# Fitting a minibinder to ribosome-binding factor A

This site on Fokinia ribosome-binding factor A poses a mixed chemical problem. A helix exposes hydrophobic side chains among charged ones, next to strands with polar and aromatic groups. A binder has to cover the oily surface while compensating any polar groups it takes away from water.

Target sequence: MYNHYFKGQAPSNRQAMLAKAIRNEIALLAVRGELLEYGISGEEVTITGSNISRDLKNASVFVHINNFLNSKDSKENGNSAPYDLLLKNFENAKHFIRSKICAAMSMRYVPQLYFKRDHSIDALHEIDVVIRSLSN

Starting 66-residue binder: QHYPPLDKLKYIIDNQPYTKEDIEKLQKLHEKLRPLSDGQPTLQDIVRQFGNLIIEMTEKYEREHN

A model of the two together, with the target as the first chain:
């Protein structure tokens, strides 16, 4: 049942399949250490998902720094500086990543990639913290 | 889909006392999270369920205090 905060539309099967494949290929590059020269550690970063446009030309790729809210950087700076660096590193790796996706998936056209912070895991932690702070 | 912190909140709504200040803390966080959810389907789902629980909390509080 739809409630108070309905937004967006469901992707087509083609969009969903391609988005999942792109996420999986980038995650494999990270796990294999192929992104280390760009400053991207597969042990510290999770590729959580991607969304692709209906025309299949643009993909948003969502990334998460493992344990970020409990890190010294999160608490000391109260800011997104580690994510700013991570997203810059992904932008520097963009052409390498696209060439690897092209080869792995036998695609003649690989969508443009836009790397974004995934907020969902940290949001759940913030909700849990507030819930634990309630009067009972 | 189930998110453990939201299951905890549902348990509190159903089984424990809470104050107007507790509701306000949750509303403040919900308002912080809503703009972050744009274009992020997982966070959109979390924010939607969280908001609905806050509405449920508020309605129950008002029944018991009005």
């Amino acid at each position: 049942m739809y409630n108070h905060y309905f937004k967006g539309q469901a992707p087509s099967n083609r969009q969903a399949m391609l988005a999942k494949a792109i996420r999986n290929e980038i995650a494999l590059l990270a796990v294999r250490g192929e992104l280390l020269e760009y400053g991207i550690s597969g042990e510290e970063v999770t590729i959580t998902g991607s969304n692709i446009s209906r025309d299949l030309k643009n993909a948003s790729v969502f990334v998460h720094i493992n344990n970020f809210l409990n890190s010294k950087d999160s608490k000391e700076n109260g800011n997104s500086a580690p994510y700013d660096l991570l997203l810059k590193n992904f932008e520097n790796a963009k052409h390498f990543i696209r060439s690897k996706i092209c080869a792995a998936m036998s695609m003649r056209y690989v969508p443009q990639l836009y790397f974004k912070r995934d907020h969902s895991i940290d949001a759940l932690h913030e909700i849990d913290v507030v819930i634990r702070s309630l009067s009972n | 889909q189930h998110y453990p912190p939201l299951d905890k909140l549902k348990y509190i709504i159903d089984n424990q006392p809470y104050t107007k200040e507790d509701i306000e803390k949750l509303q403040k966080l919900h308002e912080k999270l809503r703009p972050l959810s744009d274009g992020q389907p997982t966070l959109q789902d979390i924010v939607r369920q969280f908001g609905n629980l806050i509405i449920e909390m508020t309605e129950k509080y008002e029944r018991e205090h009005n």

All structures and outcomes here are computed, with nothing measured in a lab. Each trial is compared with the parent, meaning the best design so far. Target residues are labelled as such; all others belong to the binder.

## Trial 1: L36F+Q40L

In the loop between helices 2 and 3, L36 rests on target H119. Q40 touches target F62 and hydrogen-bonds to the backbone of target R117 and H119. Modeling suggests that the binder loses affinity with this pair. F36 finds no stable partner, and L40 touches target F62 and D118 without the hydrogen bonds, which a leucine side chain cannot make. Either loss could be responsible.

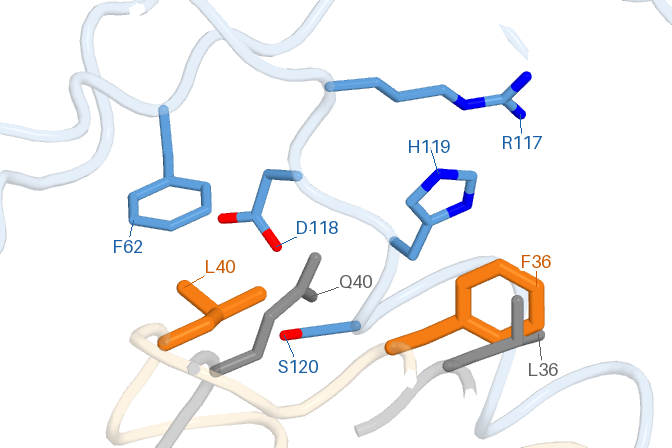
Q40L+L36F near target F62 and R117 to S120, with old side chains gray, new ones orange and target residues blue. Only one of the repeated predictions is pictured each time, with dashes for its possible hydrogen bonds; only those that persist from model to model count as bonds in the text.

## Trial 2: P5L+K25S

P5 in helix 1 lies against target L124 and D128, while K25 in helix 2 hydrogen-bonds to the backbone of target S133. Predicted affinity is essentially unaltered, so the parent stays. L5 additionally reaches target I127 and I131, but L6 leaves target I127 and S25 loses the hydrogen bond. Gains and losses may cancel.

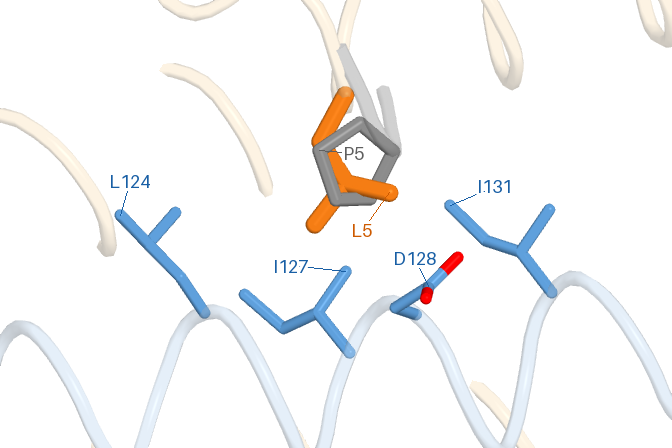
P5L with target L124, I127, D128 and I131.

## Trial 3: L9M

L9 in helix 1 touches target I131. Under L9M, computed affinity holds steady, and the parent is kept. Methionine makes the same contact, apparently as an adequate hydrophobic replacement, although L26 slips off target L134.

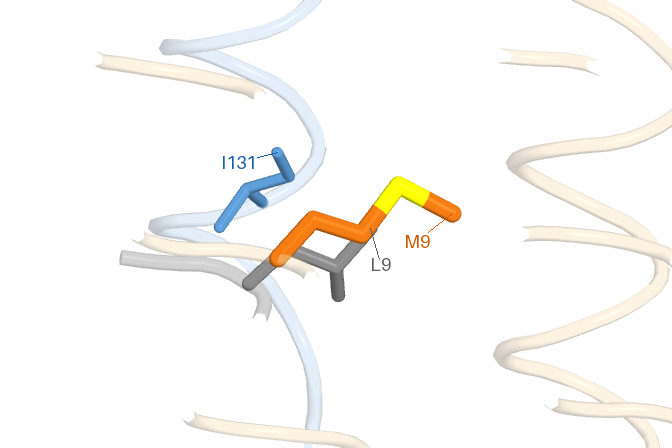
L9M beside target I131.

## Trial 4: Q40N+L43F

Q40 hydrogen-bonds to the target backbone, and L43 in helix 3 sits against target H119 and S120. This variant is expected to bind more tightly and becomes the parent. The shorter N40 keeps target F62 and hydrogen-bonds to target D118. F43 spans target H119 and A123, its backbone bonding to target S120. Nearby, D38 gains a salt bridge to target K116, while L36 and T42 lose contacts. Both the larger ring and the repositioned amide may contribute.

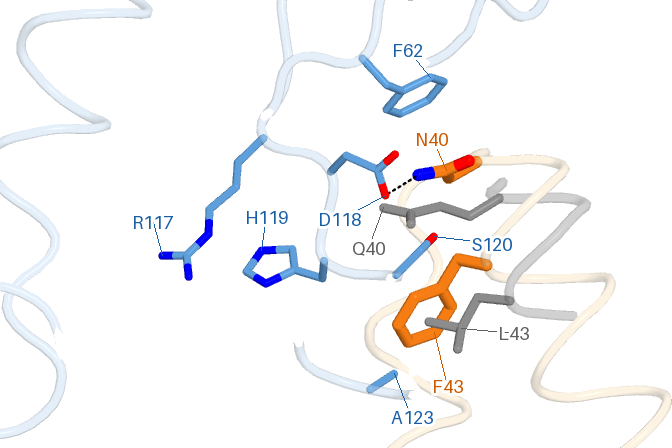
Q40N+L43F with target F62, D118, H119, S120 and A123.

## Trial 5: Q27E

In this parent, Q27 in helix 2 touches target Y2 and makes a backbone hydrogen bond to it. Modeling suggests that the binder retains its affinity, and the parent stays. Positions 27 and 30 both release the target's N-terminal segment, while L36 regains target H119. Those N-terminal contacts may be worth little.

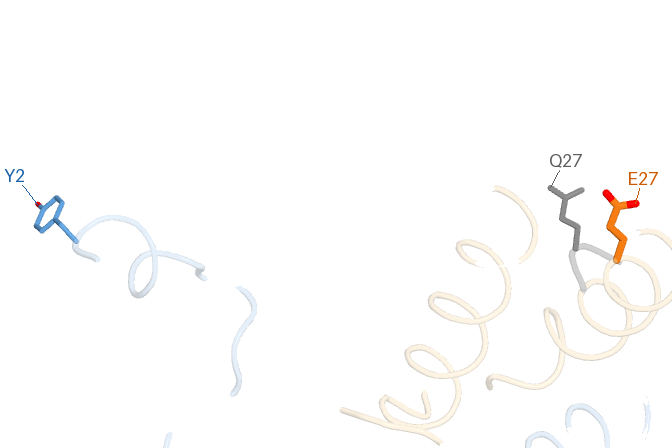
Q27E beside target Y2.

## Trial 6: I55K

I55 in helix 3 lies against target Y2, Y5 and F6. Predicted affinity is compromised, and the substitution is dropped. K55 has no lasting contact, L26 leaves target V130 and Q27 leaves target Y2, though F43 adds packing against target S120. The cost could lie in these wider shifts as easily as in the lysine itself.

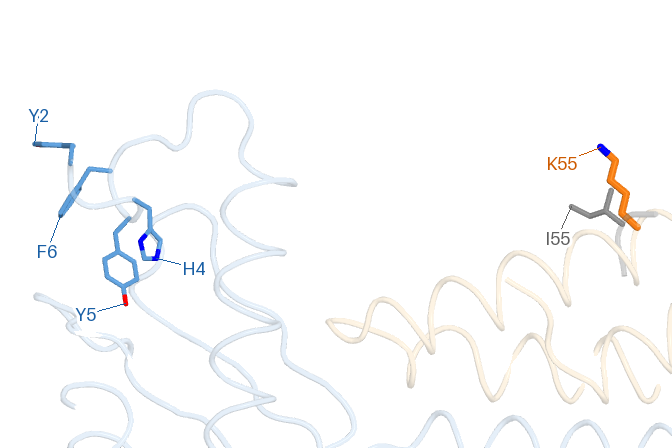
I55K with target Y2, H4, Y5 and F6.

## Trial 7: Y3F+G39D

Near the binder's N-terminus, Y3 touches target L124, while loop residue G39 hydrogen-bonds through its backbone to target N51. Under this pair, predicted affinity goes up, and both substitutions carry forward. The old contacts persist, and L36 returns to target H119. D39 adds hydrogen bonds to target N51 and S60 and a salt bridge to target K116. A carboxylate plausibly suits these hydrogen-bond donors on the strands, but its effect is not separated from Y3F.

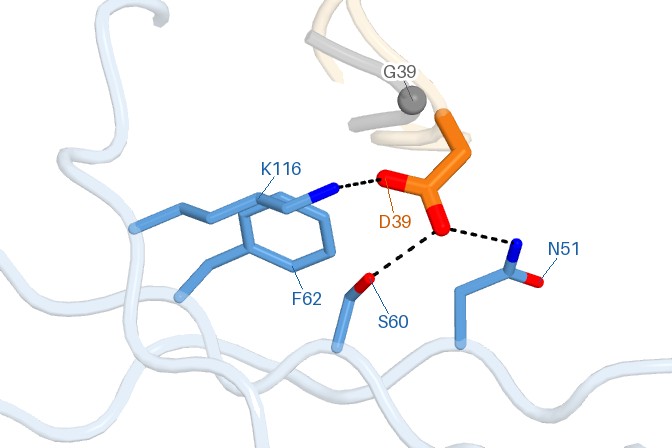
G39D with target N51, S60, F62 and K116.

## Trial 8: F3M+D38W

F3 covers target L124, and D38 in the loop pairs with target K116. The variant is expected to bind far less tightly than the parent. Neither new residue holds a contact, and Q27 and H30 lose interactions with target Y2. Removing an aromatic contact and a charge pair together probably explains the drop.

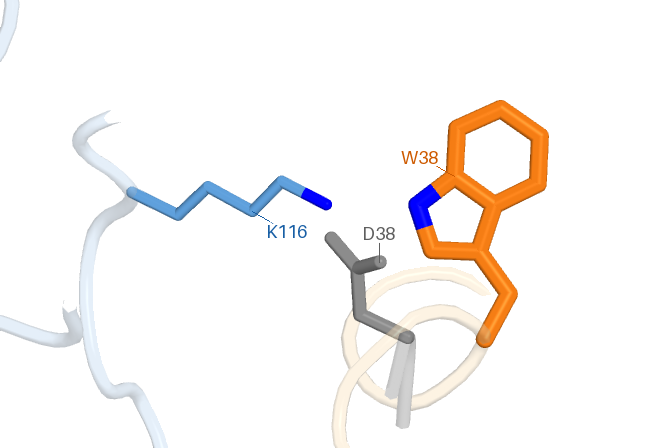
D38W beside target K116.

## Trial 9: D38E+R48E

D38 forms its salt bridge with target K116, and R48 in helix 3 touches target F6 and K7. Modeling suggests that the binder loses affinity. E48 keeps those neighbours and bonds to the backbone of target G8, but E38 only grazes target K116, and D39 loses a hydrogen bond to target N51. The longer acid may disturb the loop, though the charge reversal at 48 could also matter.

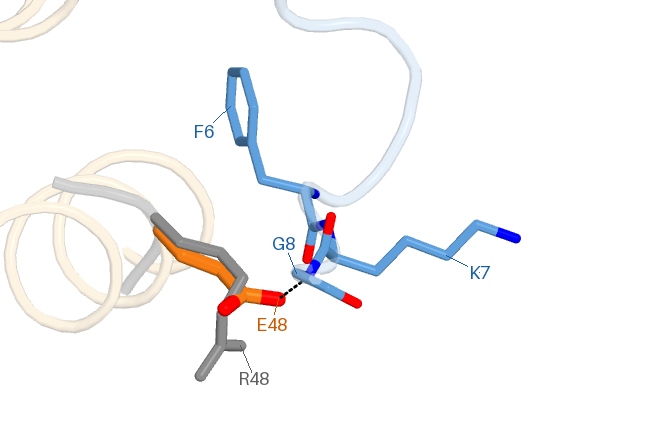
R48E with target F6, K7 and G8.

## Trial 10: L33A+P41L

L33 in helix 2 covers target A123 and I127, and P41 at the start of helix 3 meets target N51. Predicted affinity is severely compromised. The variant cannot be placed reliably on the target, so its contacts are unknown. Alanine may leave a cavity, or losing proline may loosen the start of the helix.

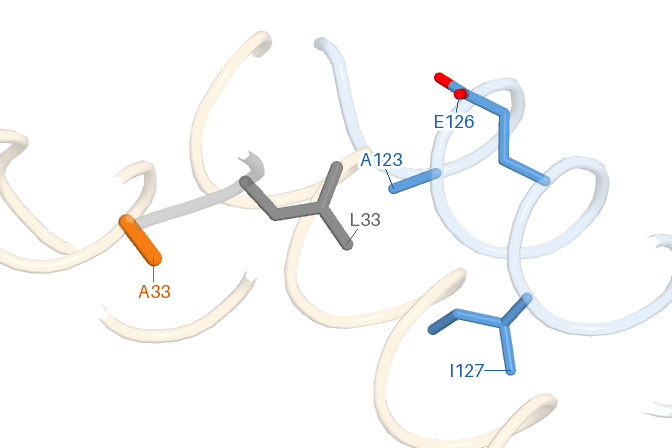
L33A, overlaid on the parent's pose, with target A123, E126 and I127.

## Trial 11: I54V

I54 in helix 3 touches target Y2. Under I54V, computed affinity holds steady, and the parent remains. The smaller valine gives up that contact, again suggesting that target Y2 offers little.

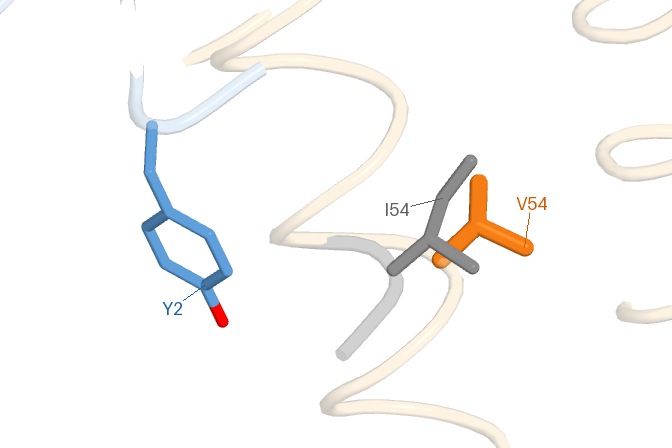
I54V beside target Y2.

## Trial 12: L9K+I12V

In helix 1, L9 rests on target I131, which I12 only brushes. The variant is predicted to bind less tightly than the parent. Neither replacement engages the target, and P5 and L6 lose target I127. A charge facing this hydrophobic patch may displace helix 1, although I12V could share the blame.

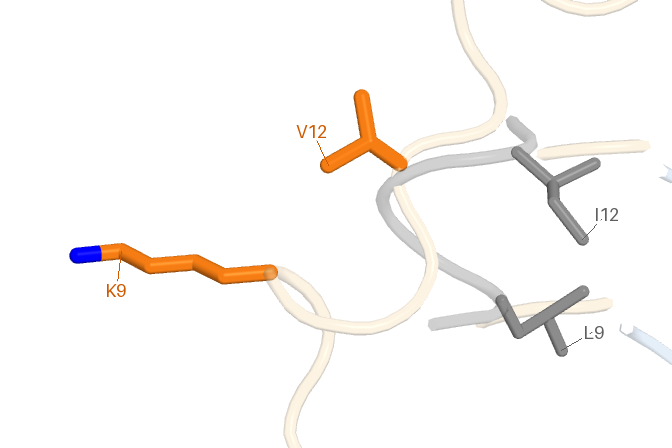
L9K+I12V, with the parent overlaid on the new pose and no target residue near enough to draw.

## Trial 13: I55K

The parent now includes Y3F+G39D, and its I55 touches target Y2, H4, Y5 and F6. Modeling suggests that the binder gains affinity, so K55 carries forward. As in trial 6, lysine has no stable partner and contacts with target Y2 disappear. The contacts do not explain the opposite outcomes, a reminder that a substitution's predicted effect may depend on its background.

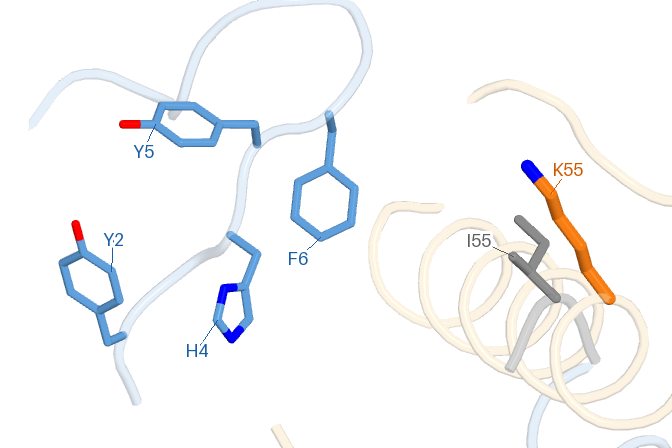
I55K with target Y2, H4, Y5 and F6.

## Trial 14: F43L

F43 lies across target H119 and A123. Predicted affinity is compromised by the return to leucine. L43 touches target H119 and S120 and keeps the backbone hydrogen bond, but misses target A123. This single substitution supports a role for the ring's longer reach, since even a regained salt bridge from D38 to target K116 does not compensate.

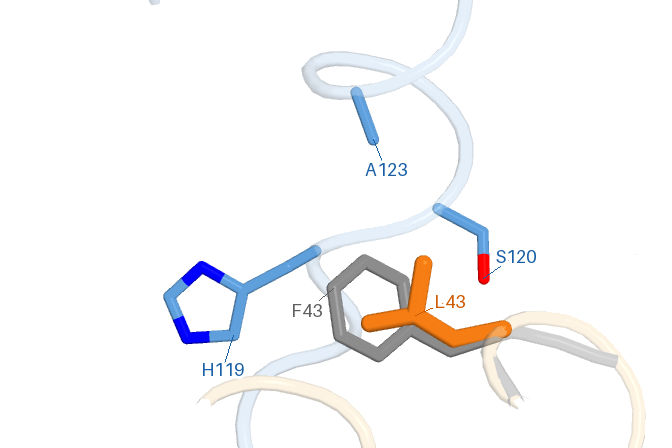
F43L with target H119, S120 and A123.

## Trial 15: L36M

L36 leans on target H119 from the loop. Under L36M, computed affinity goes down. M36 preserves that contact, but P5 loses target I127 and K8 loses target I131. Branched leucine may seat the binder better than flexible methionine.

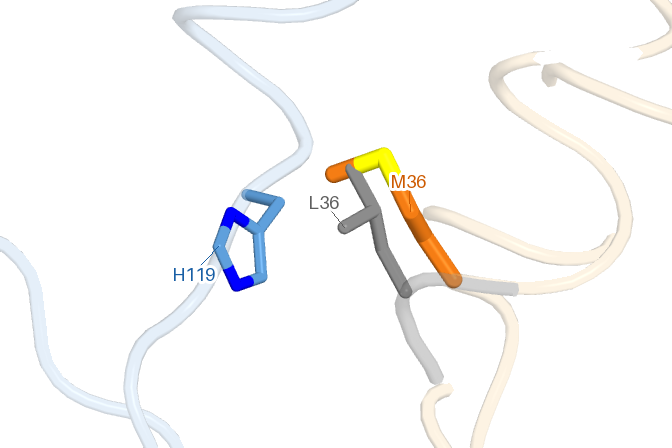
L36M beside target H119.

## Trial 16: D39P+F50L

D39 bonds to target N51, S60 and K116, while F50 in helix 3 touches target I127. The variant is expected to bind much less tightly than the parent. L50 still reaches target I127, but P39 merely skims the strands, and F43 loses its bond to target S120. Proline has neither a carboxylate nor a backbone NH, making it the likelier cause, though it is not tested alone.

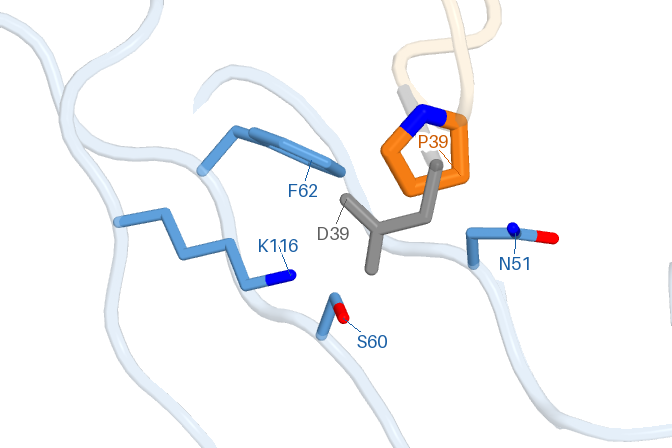
D39P with target N51, S60, F62 and K116.

## Trial 17: L36A

The parent's L36 contacts target H119. Modeling suggests a large loss of affinity with alanine there. A36 no longer holds that contact, and P5 leaves target I127. Taken with L36M, this suggests that both leucine's size and its shape matter.

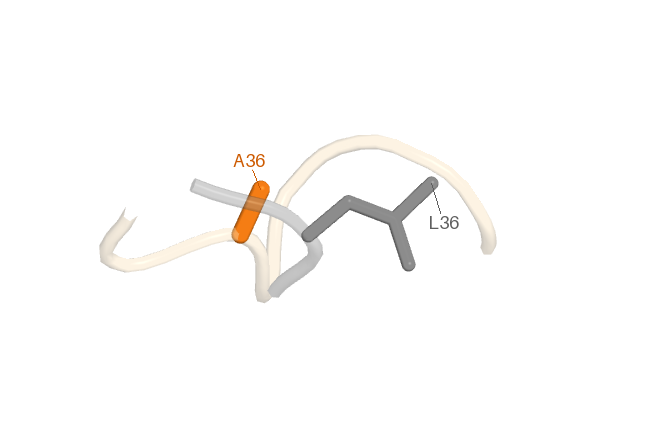
L36A, with the parent overlaid on the new pose and no target residue near enough to draw.

## Trial 18: D39S+P41V

D39 engages target N51, S60 and K116, whereas P41 lightly touches target F6 and N51. Predicted affinity is heavily compromised. S39 keeps only the backbone bond to target N51, and V41 has no stable partner. Neutral serine cannot replace the salt bridge, and losing proline may add a conformational cost.

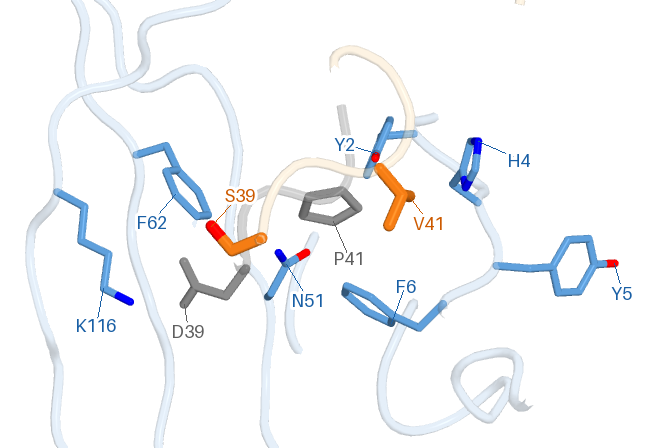
D39S+P41V with target N51, F62, K116 and N-terminal residues including F6.

## Trial 19: L29H+L36M

L29 in helix 2 lies against target E126, I127 and V130, and L36 against target H119. Under this pair, modelled affinity goes down. Both replacements keep those neighbours, while P5 loses target I127 and L26 gains target L134. L36M is unfavorable alone, so histidine's effect remains unclear.

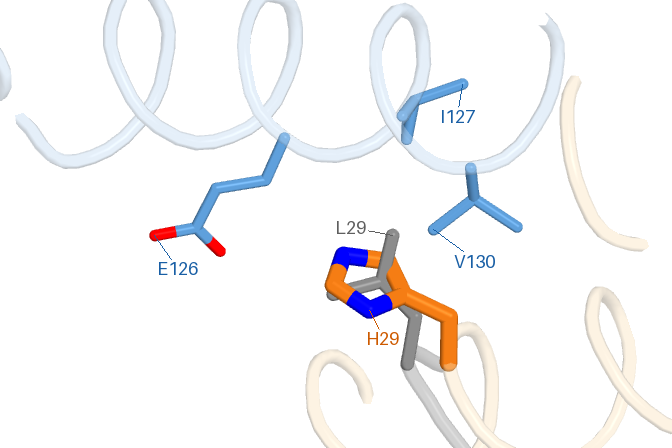
L29H with target E126, I127 and V130.

## What this target wants

The best design is the trial 13 variant, carrying Y3F+G39D+Q40N+L43F+I55K. It is predicted to bind far better than the starting binder, with a confidently modelled interface.

Final sequence: QHFPPLDKLKYIIDNQPYTKEDIEKLQKLHEKLRPLSDDNPTFQDIVRQFGNLIKEMTEKYEREHN

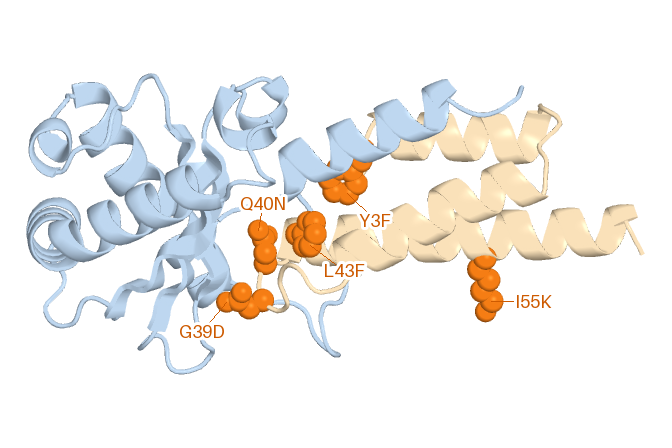
The final complex, with the target pale blue, the binder pale orange and side chains changed from the start as orange spheres.

The predictions favor hydrophobic cover along the target helix. The clearest preferences are leucine at 36 against target H119 and phenylalanine at 43 across target H119 and A123. F3, P5, L6, L9, L26, L29, L33, I46 and F50 extend that cover over target L124, I127, V130 and I131. At its edges, K8 and K32 pair with target D128 and E126, although neither lysine is varied.

Toward the strands, the predictions favor short polar side chains: aspartate at 39 for target N51, S60 and K116, and asparagine at 40 for target F62 and D118, followed by proline at 41. That evidence comes from paired substitutions. Contacts with the target's N-terminal segment appear dispensable, and lysine at 55 helps in only one of two backgrounds. The models argue against shrinking 36 or 43 and, less directly, against shrinking 33, putting a charge at 9 or removing the loop's acids.